Side-chain swaps in a minibinder against a divalent cation tolerance protein

Target, the divalent cation tolerance protein from Pseudonocardiaceae: MRAVSRWCFVQRRTLSLMVDHLSVTTTTPDRNSAAQLAASAVRAKLAATAQVHGPVANFFWHLGEEGQGEEWLAVFKTTSERYPELEAHLIAEHPWENPEVTAVTLAAGSAGYLAWIERATTPNAS

Starting binder, 65 residues: MIIKVDKNNTIKISKDDEEIIEYLKLSKFIKKIEYEGEEVVIKLDKYKEITLNALKKEFGVEIIR

Backbone model:
């Protein structure tokens, strides 16, 4: 019989009700920029992990003109509590002036993984 | 109005040309705009031909290389 203890369920639900876990995406013009953003955000404990994916084809409007090109994604896992600082960090460090920085809520996740996101994004004591 | 693209793919615009500066900020694909004294400095990248063409169409500027 496999059962999750009543205590584990209570703690997981309490954490979920108090904080959201987010998947945050930015895109960059080259892989090195995505990797630099990923490394700096994780080093600052603004994200628990950051994955770089690409190249991806992008089709877009730029200043009223149709364009296309290759971009790289950096995808971060963090909490709603840390997101404002993560957003500011990504915008400040981004090679573009008005970059994409968007977030979606993780509707569900395994309890251990979600708890790890929270622990890995807890600032060091000062 | 004349906008020169220098040898480092950089353009400079007067900081007082706010309409042009705000126009560029509307797009995701503009590199960081740096303020240097009375000018703003914009490094162009792989989308530079689109950016320069848009400036010509929108503001009637002349581009010099």
């Amino acid at each position: 019989m496999r059962a999750v203890s009543r205590w584990c369920f209570v703690q997981r639900r309490t954490l979920s009700l108090m904080v959201d876990h987010l998947s945050v995406t930015t895109t960059t013009p080259d892989r090195n920029s995505a990797a630099q953003l990923a490394a700096s955000a994780v080093r600052a404990k603004l994200a628990a992990t950051a994955q770089v994916h690409g190249p991806v084809a992008n089709f877009f409007w730029h200043l009223g003109e149709e364009g296309q090109g290759e971009e790289w994604l950096a995808v971060f896992k963090t909490t709603s509590e840390r997101y404002p600082e993560l957003e500011a960090h990504l915008i400040a460090e981004h090679p573009w002036e008005n970059p994409e920085v968007t977030a979606v809520t993780l509707a569900a996740g395994s309890a251990g993984y979600l708890a790890w996101i929270e622990r890995a994004t807890t600032p060091n004591a000062s | 109005m004349i906008i020169k693209v220098d040898k480092n793919n950089t353009i400079k615009i007067s900081k007082d040309d706010e309409e042009i500066i705000e126009y560029l900020k509307l797009s995701k694909f503009i590199k960081k705009i740096e303020y240097e004294g009375e000018e703003v400095v914009i490094k162009l990248d792989k989308y530079k031909e689109i950016t320069l063409n848009a400036l010509k169409k929108e503001f009637g500027v002349e581009i010099i290389r």

The target site comprises strands bearing Phe60, His62, Glu65 and Glu71, a turn at Leu63, and a loop from His94 to Glu100 that includes Trp96. The binder meets it with two helices and neighbouring loops. Nothing here was made or assayed; all structures and binding outcomes are computed. Every swap is in the binder, and each mutant is compared with the baseline, the best design so far.

Mutant 1. Leu24Ile/Lys28Leu is a poorer predicted binder, and no reliable bound arrangement emerges. Loop residue Lys28 forms salt bridges with target Glu71 and Glu100 and a hydrogen bond to target Thr27, which a leucine side chain cannot do. Leu24, in the first helix, only grazes target Leu63, but its β-branched replacement may also contribute.

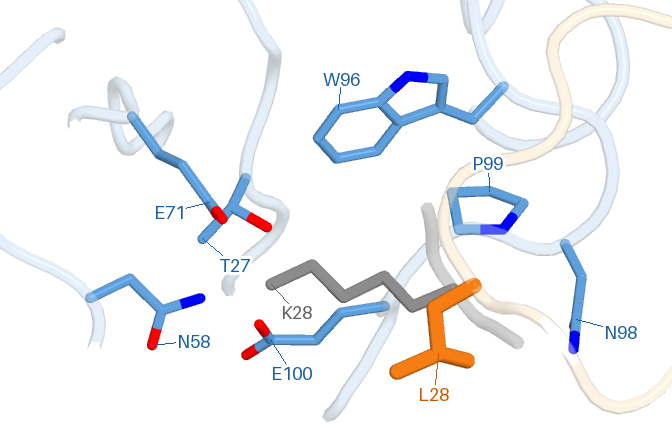
Lys28Leu near target Thr27, Glu71, Trp96 and Glu100, with the old side chain gray, the new one orange and target residues blue. Throughout, dashed lines are the polar contacts of just the one model drawn; the text goes by what most predictions agree on, which may be fewer bonds.

Mutant 2. Lys28Glu/Lys32His/Tyr47Trp comes out far behind in the prediction, with its placement uncertain. Glu28 would bring negative charge toward the target's glutamates. The other loop swaps alter Lys32, which hydrogen-bonds to the backbone of target Ile91 and Trp96, and Tyr47, which rests on target Phe60 and Trp96. Their effects cannot be separated.

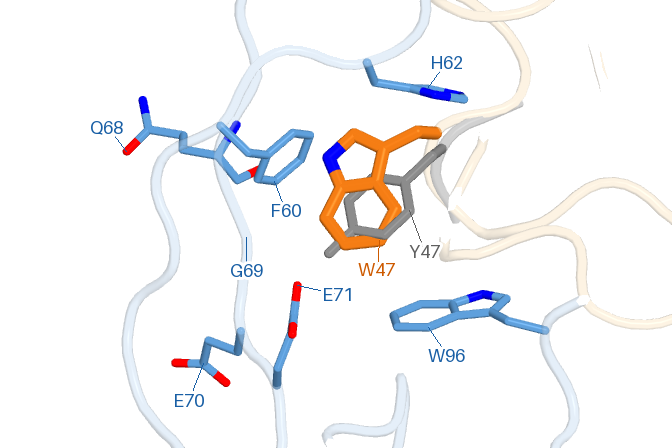
Tyr47Trp among target Phe60, His62, Glu71 and Trp96.

Mutant 3. Tyr23Phe/Thr51Val leaves predicted binding essentially unchanged, and the baseline stays. Both helical positions lose a hydroxyl: Phe23 still lies against target Leu63 without bonding to its backbone, and Val51 gives up the hydrogen bond to target His62. These bonds may be dispensable, or offset by new packing of binder Tyr47 on target Gly69 and Glu71.

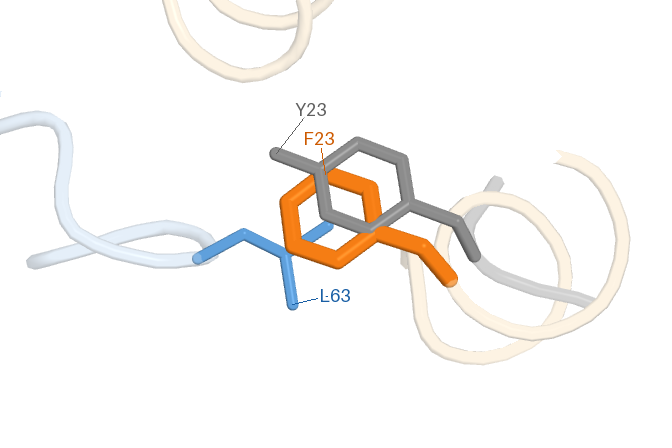
Tyr23Phe beside target Leu63.

Mutant 4. Phe29Leu/Lys32Tyr is predicted to impair binding and has no well-defined position on the target. Loop residue Phe29 nestles among target Phe60, His62 and Trp96, an aromatic cluster that leucine plausibly fits less well. Tyr32 also removes the amine that reaches the target backbone.

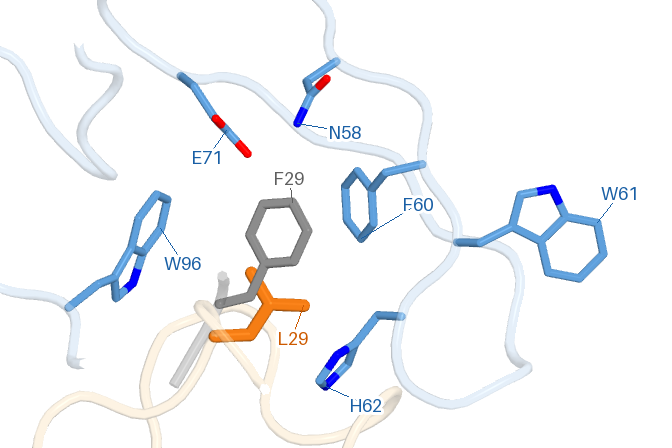
Phe29Leu with target Phe60, His62 and Trp96.

Mutant 5. With Lys28His/Ile50Leu, the modelled interaction gets weaker and the docking is unresolved. Histidine is shorter than lysine and mostly neutral, so it is unlikely to keep the salt bridges to target Glu71 and Glu100. Ile50, in the second helix, contacts target His62 and Glu65; the effect of leucine there is not isolated.

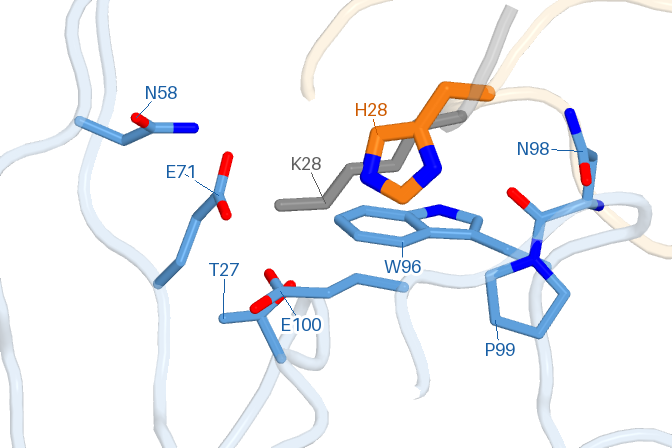
Lys28His near target Thr27, Glu71, Trp96 and Glu100.

Mutant 6. Leu24Asn/Ile50Leu/Asn53Tyr is predicted to destabilize the complex severely, leaving no dependable binding geometry. Leu24 and Asn53 make only marginal contact, with target Leu63 and Glu65 respectively, so lost contacts explain little. Asparagine may weaken the first helix, or tyrosine may crowd the target near Glu65.

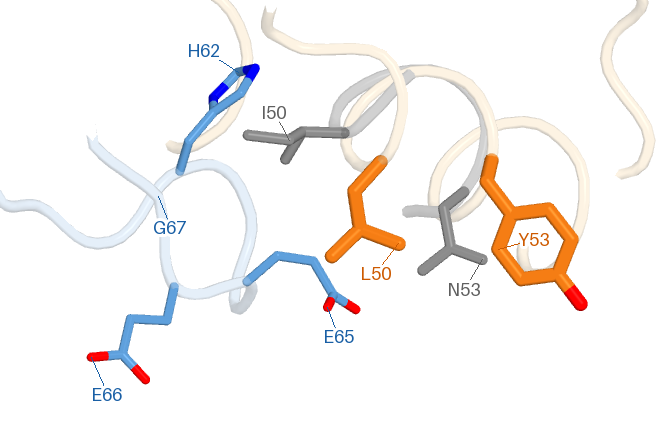
Ile50Leu and Asn53Tyr alongside target His62, Glu65, Glu66 and Gly67.

Mutant 7. Lys31Ala/Asn53Lys is a better predicted binder and becomes the baseline. Where Asn53 scarcely reached target Glu65, the longer, positive Lys53 lies along it and forms a salt bridge. Ala31, like the lysine before it, only skims target Pro95 to Glu97, and binder Tyr47 gains contact with target Gly69. The added charge pair is a plausible cause, though not an isolated one.

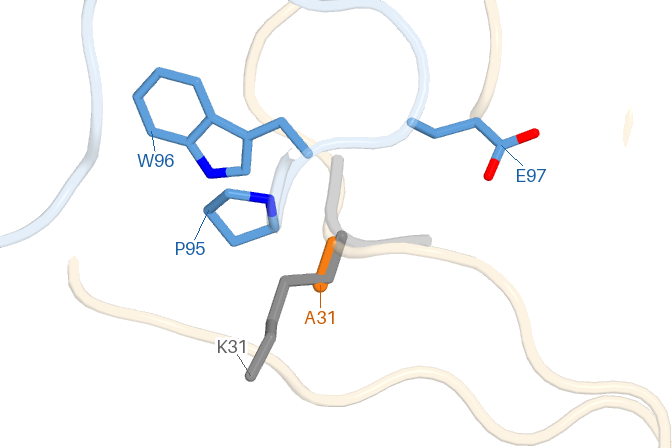
Lys31Ala beside target Pro95, Trp96 and Glu97.

Mutant 8. Tyr23Trp/Ile50Leu comes out ahead in the prediction, and both swaps are carried forward. Trp23 keeps the packing on target Leu63 but drops the backbone hydrogen bond. Ile50 touched target Phe60, His62 and Glu65 in the baseline, whereas Leu50 retains only Phe60. The contacts do not account for the gain, although the broader indole may cover Leu63 better.

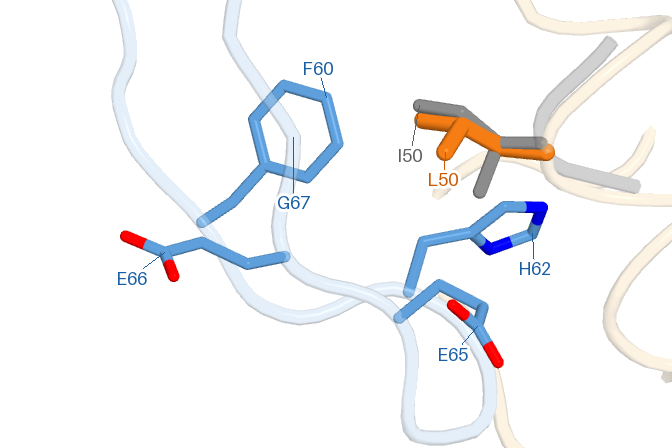
Ile50Leu near target Phe60, His62 and Glu65.

Mutant 9. Leu24Pro/Leu26Val is a much poorer predicted binder, with no convincing bound structure. The leucines merely brush target Leu63 and Asn98, respectively. Proline and valine both suit helices poorly, so distortion of the first helix is a likelier explanation than lost contact.

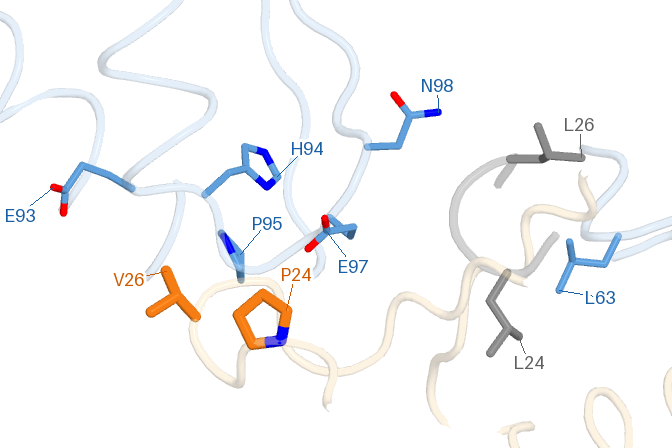
Leu24Pro and Leu26Val near target Leu63, Glu97 and Asn98.

Mutant 10. For Ala54Val/Lys57Arg, the modelled interaction gets much weaker. In the second helix, Val54 keeps alanine's contact with target Leu63 and also reaches Glu65, while Arg57 preserves the salt bridge to Glu65 and adds packing. Binder Lys32 loses a hydrogen bond to the backbone of target His94. The contacts hardly explain so large a drop; crowding at position 54 is possible.

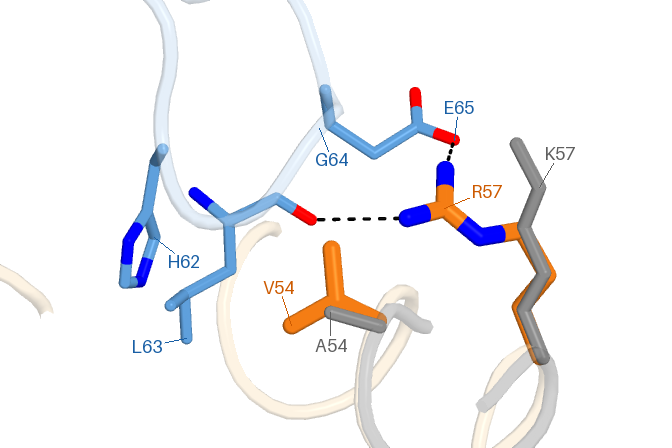
Ala54Val and Lys57Arg facing target Leu63 and Glu65.

Mutant 11. Lys25Glu/Leu50Ala/Lys53Leu is predicted to impair binding greatly, and its location on the target is uncertain. Lys25, in the first helix, lies against target Glu97, which would probably repel a glutamate. Ala50 shortens the side chain that meets target Phe60, and Leu53 cannot form the salt bridge to target Glu65.

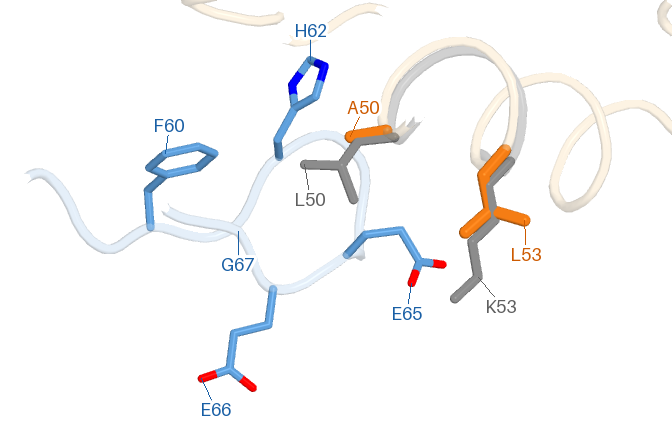
Leu50Ala and Lys53Leu near target Phe60, His62 and Glu65.

Mutant 12. Thr10Ile/Leu26Ser/Lys28Pro is predicted to stabilize the complex, and all three swaps enter the baseline. Strand position 10 has no consistent target contact, and position 26 remains peripheral. Pro28 surrenders the lysine's salt bridges and only brushes the target loop around Trp96, while binder Tyr47 gains packing and a hydrogen bond with target Glu71. Proline may hold the binder loop in a useful shape, which leucine, glutamate and histidine would not.

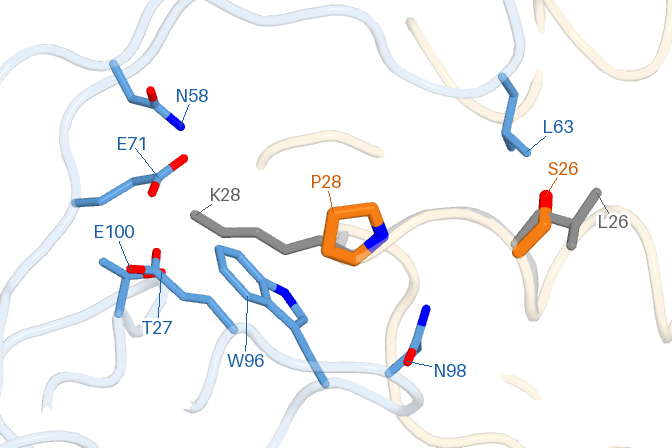
Lys28Pro and Leu26Ser near target Leu63, Glu71, Trp96, Asn98 and Glu100.

Mutant 13. Trp23Phe/Ala31Leu comes out behind in the prediction. Phe23 still contacts target Leu63, and Leu31 presses on target Pro95, which alanine only skimmed. No lost contact explains the result, but a smaller ring at 23 or extra bulk at 31 may fit less well.

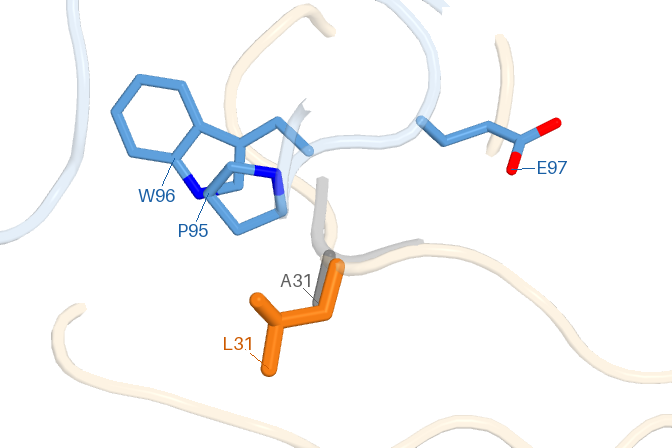
Ala31Leu beside target Pro95, Trp96 and Glu97.

Mutant 14. Trp23Tyr/Ile30Pro/Lys53Asp is predicted to destabilize the complex strongly. Tyr23 restores the hydrogen bond to the backbone of target Leu63, and loop residue Pro30 keeps its main-chain bond to target Glu97 while adding contact with His62. Asp53, however, loses the salt bridge and puts like charge near target Glu65, a likely contributor.

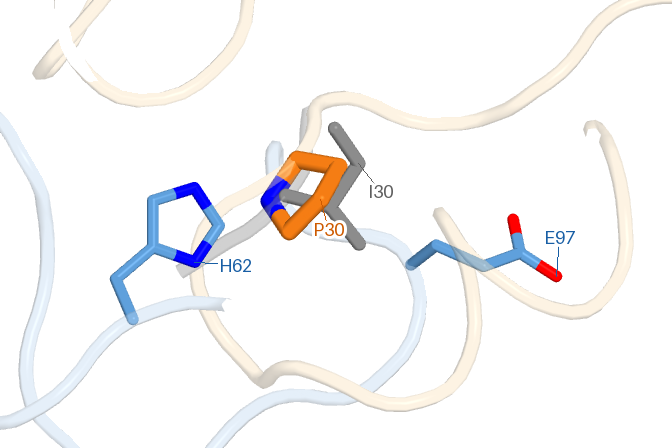
Ile30Pro with target His62 and Glu97.

Mutant 15. Under Phe29Lys/Ile30Pro, the modelled interaction gets weaker. Lys29 still meets target Phe60, His62 and Trp96 and adds a salt bridge to Glu71, while Pro30 retains the main-chain bond to target Glu97. A flexible, charged chain may be a poor substitute for a ring in this cluster, though the proline could share the cost.

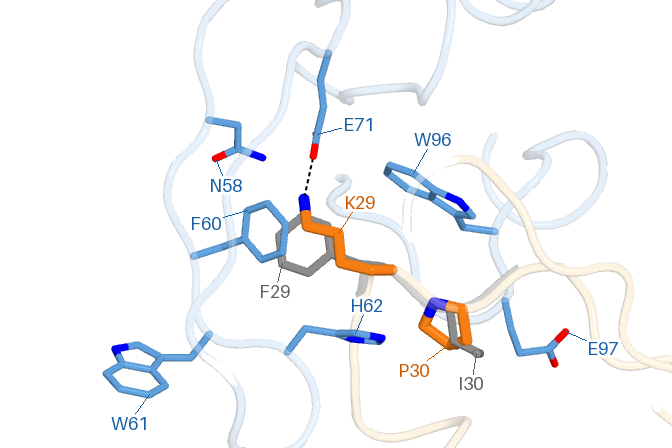
Phe29Lys and Ile30Pro with target Phe60, His62, Glu71, Trp96 and Glu97.

Mutant 16. Phe29Ile/Ile30Trp/Lys32Trp is a far poorer predicted binder. Ile29 stays in the target's aromatic cluster, but Trp30 and binder Ile33 lose their backbone hydrogen bonds to target Glu97. Trp32 forfeits the bonds that Lys32 made to the backbone of target Ile91, His94 and Pro95. The bulky rings appear to disrupt the pairing between the binder and target loops.

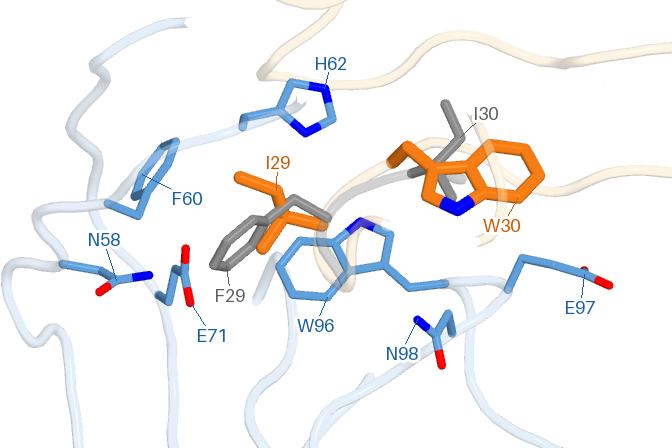
Phe29Ile and Ile30Trp near target Phe60, His62, Trp96 and Glu97.

Mutant 17. Ser26Asn/Asp45Asn/Lys57Val falls well behind in the prediction. Position 26 stays marginal, but loop residue Asn45 loses the aspartate's hydrogen bond to target Trp96, and Val57 loses the salt bridge to target Glu65. Removing these charged anchors probably matters, although their shares are unknown.

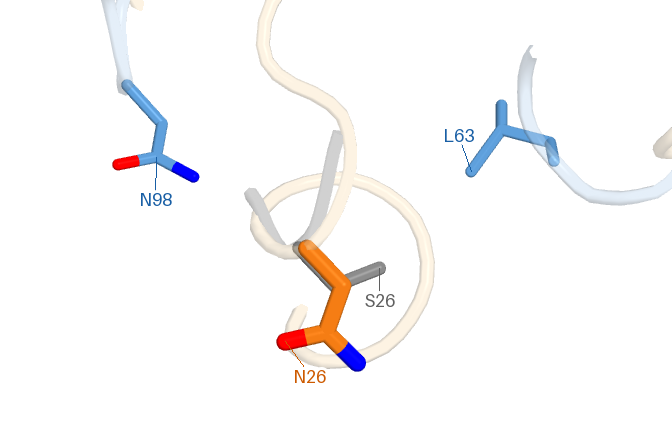
Ser26Asn near target Leu63 and Asn98.

Mutant 18. Trp23Tyr/Ala54Leu is predicted to impair binding sharply and yields no trustworthy bound arrangement. Both baseline residues lie against target Leu63. Tyrosine at 23 docked well in earlier designs, so suspicion falls on Leu54; together with mutant 10, this suggests little room beyond a methyl group.

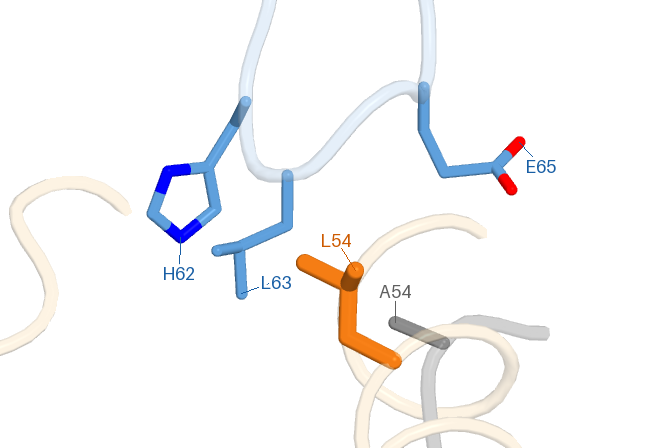
Ala54Leu next to target His62, Leu63 and Glu65.

Mutant 19. Pro28Lys/Lys53Asn makes no appreciable difference to predicted binding, and the baseline is retained. Lys28 recovers its salt bridges to target Glu71 and Glu100, while binder Tyr47 loses its hold on Glu71. Asn53 hydrogen-bonds to target Glu65 in place of the salt bridge. Either the changes offset each other or both positions accept either residue.

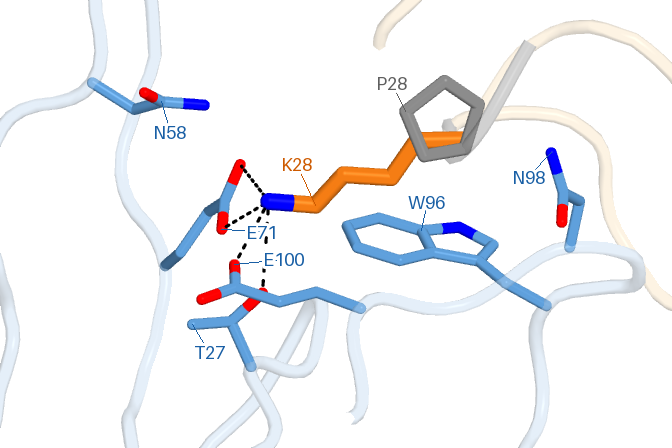
Pro28Lys near target Thr27, Glu71, Trp96 and Glu100.

The best design is mutant 12, which carries Thr10Ile/Tyr23Trp/Leu26Ser/Lys28Pro/Lys31Ala/Ile50Leu/Asn53Lys. It is a far better predicted binder than the start, and its interface is modelled with confidence.

Final binder: MIIKVDKNNIIKISKDDEEIIEWLKSSPFIAKIEYEGEEVVIKLDKYKELTLKALKKEFGVEIIR

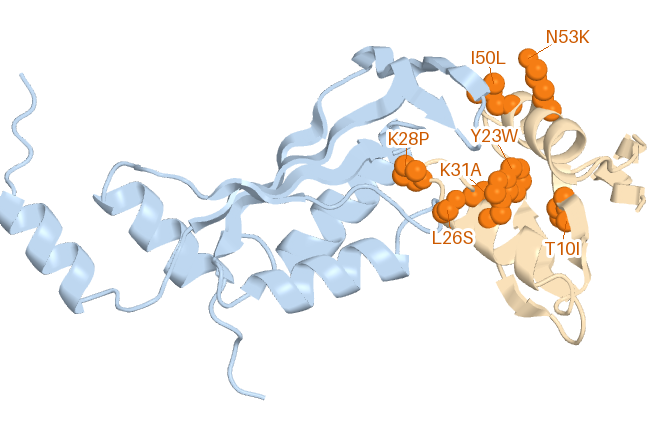
The whole final complex, with the target pale blue, the binder pale orange and side chains that differ from the start as orange spheres.

Because swaps always came in groups, preferences at individual positions are inferences. The predictions favor a binder that engages target Phe60, His62 and Trp96 with aromatic Phe29 and Tyr47, supported by an aliphatic residue at 50. Target Leu63 is best met by a broad ring at 23, preferably tryptophan, and a small alanine at 54. The target loop around Glu97 calls for main-chain pairing through binder Ile30, Lys32 and Ile33, with Lys25 alongside and Asp45 bonding to target Trp96. Target Glu65 suits lysine at 57 and lysine or asparagine at 53, while position 28 accepts proline or lysine.

The predictions disfavor acidic residues at binder positions 25, 28 and 53, which face target glutamates. They also argue against bulk at 54, large rings at 30 and 32, and replacing Phe29 or the largely noncontacting Leu24. Extra contacts alone are a poor guide, since several mutants gain them and still come out behind in the prediction.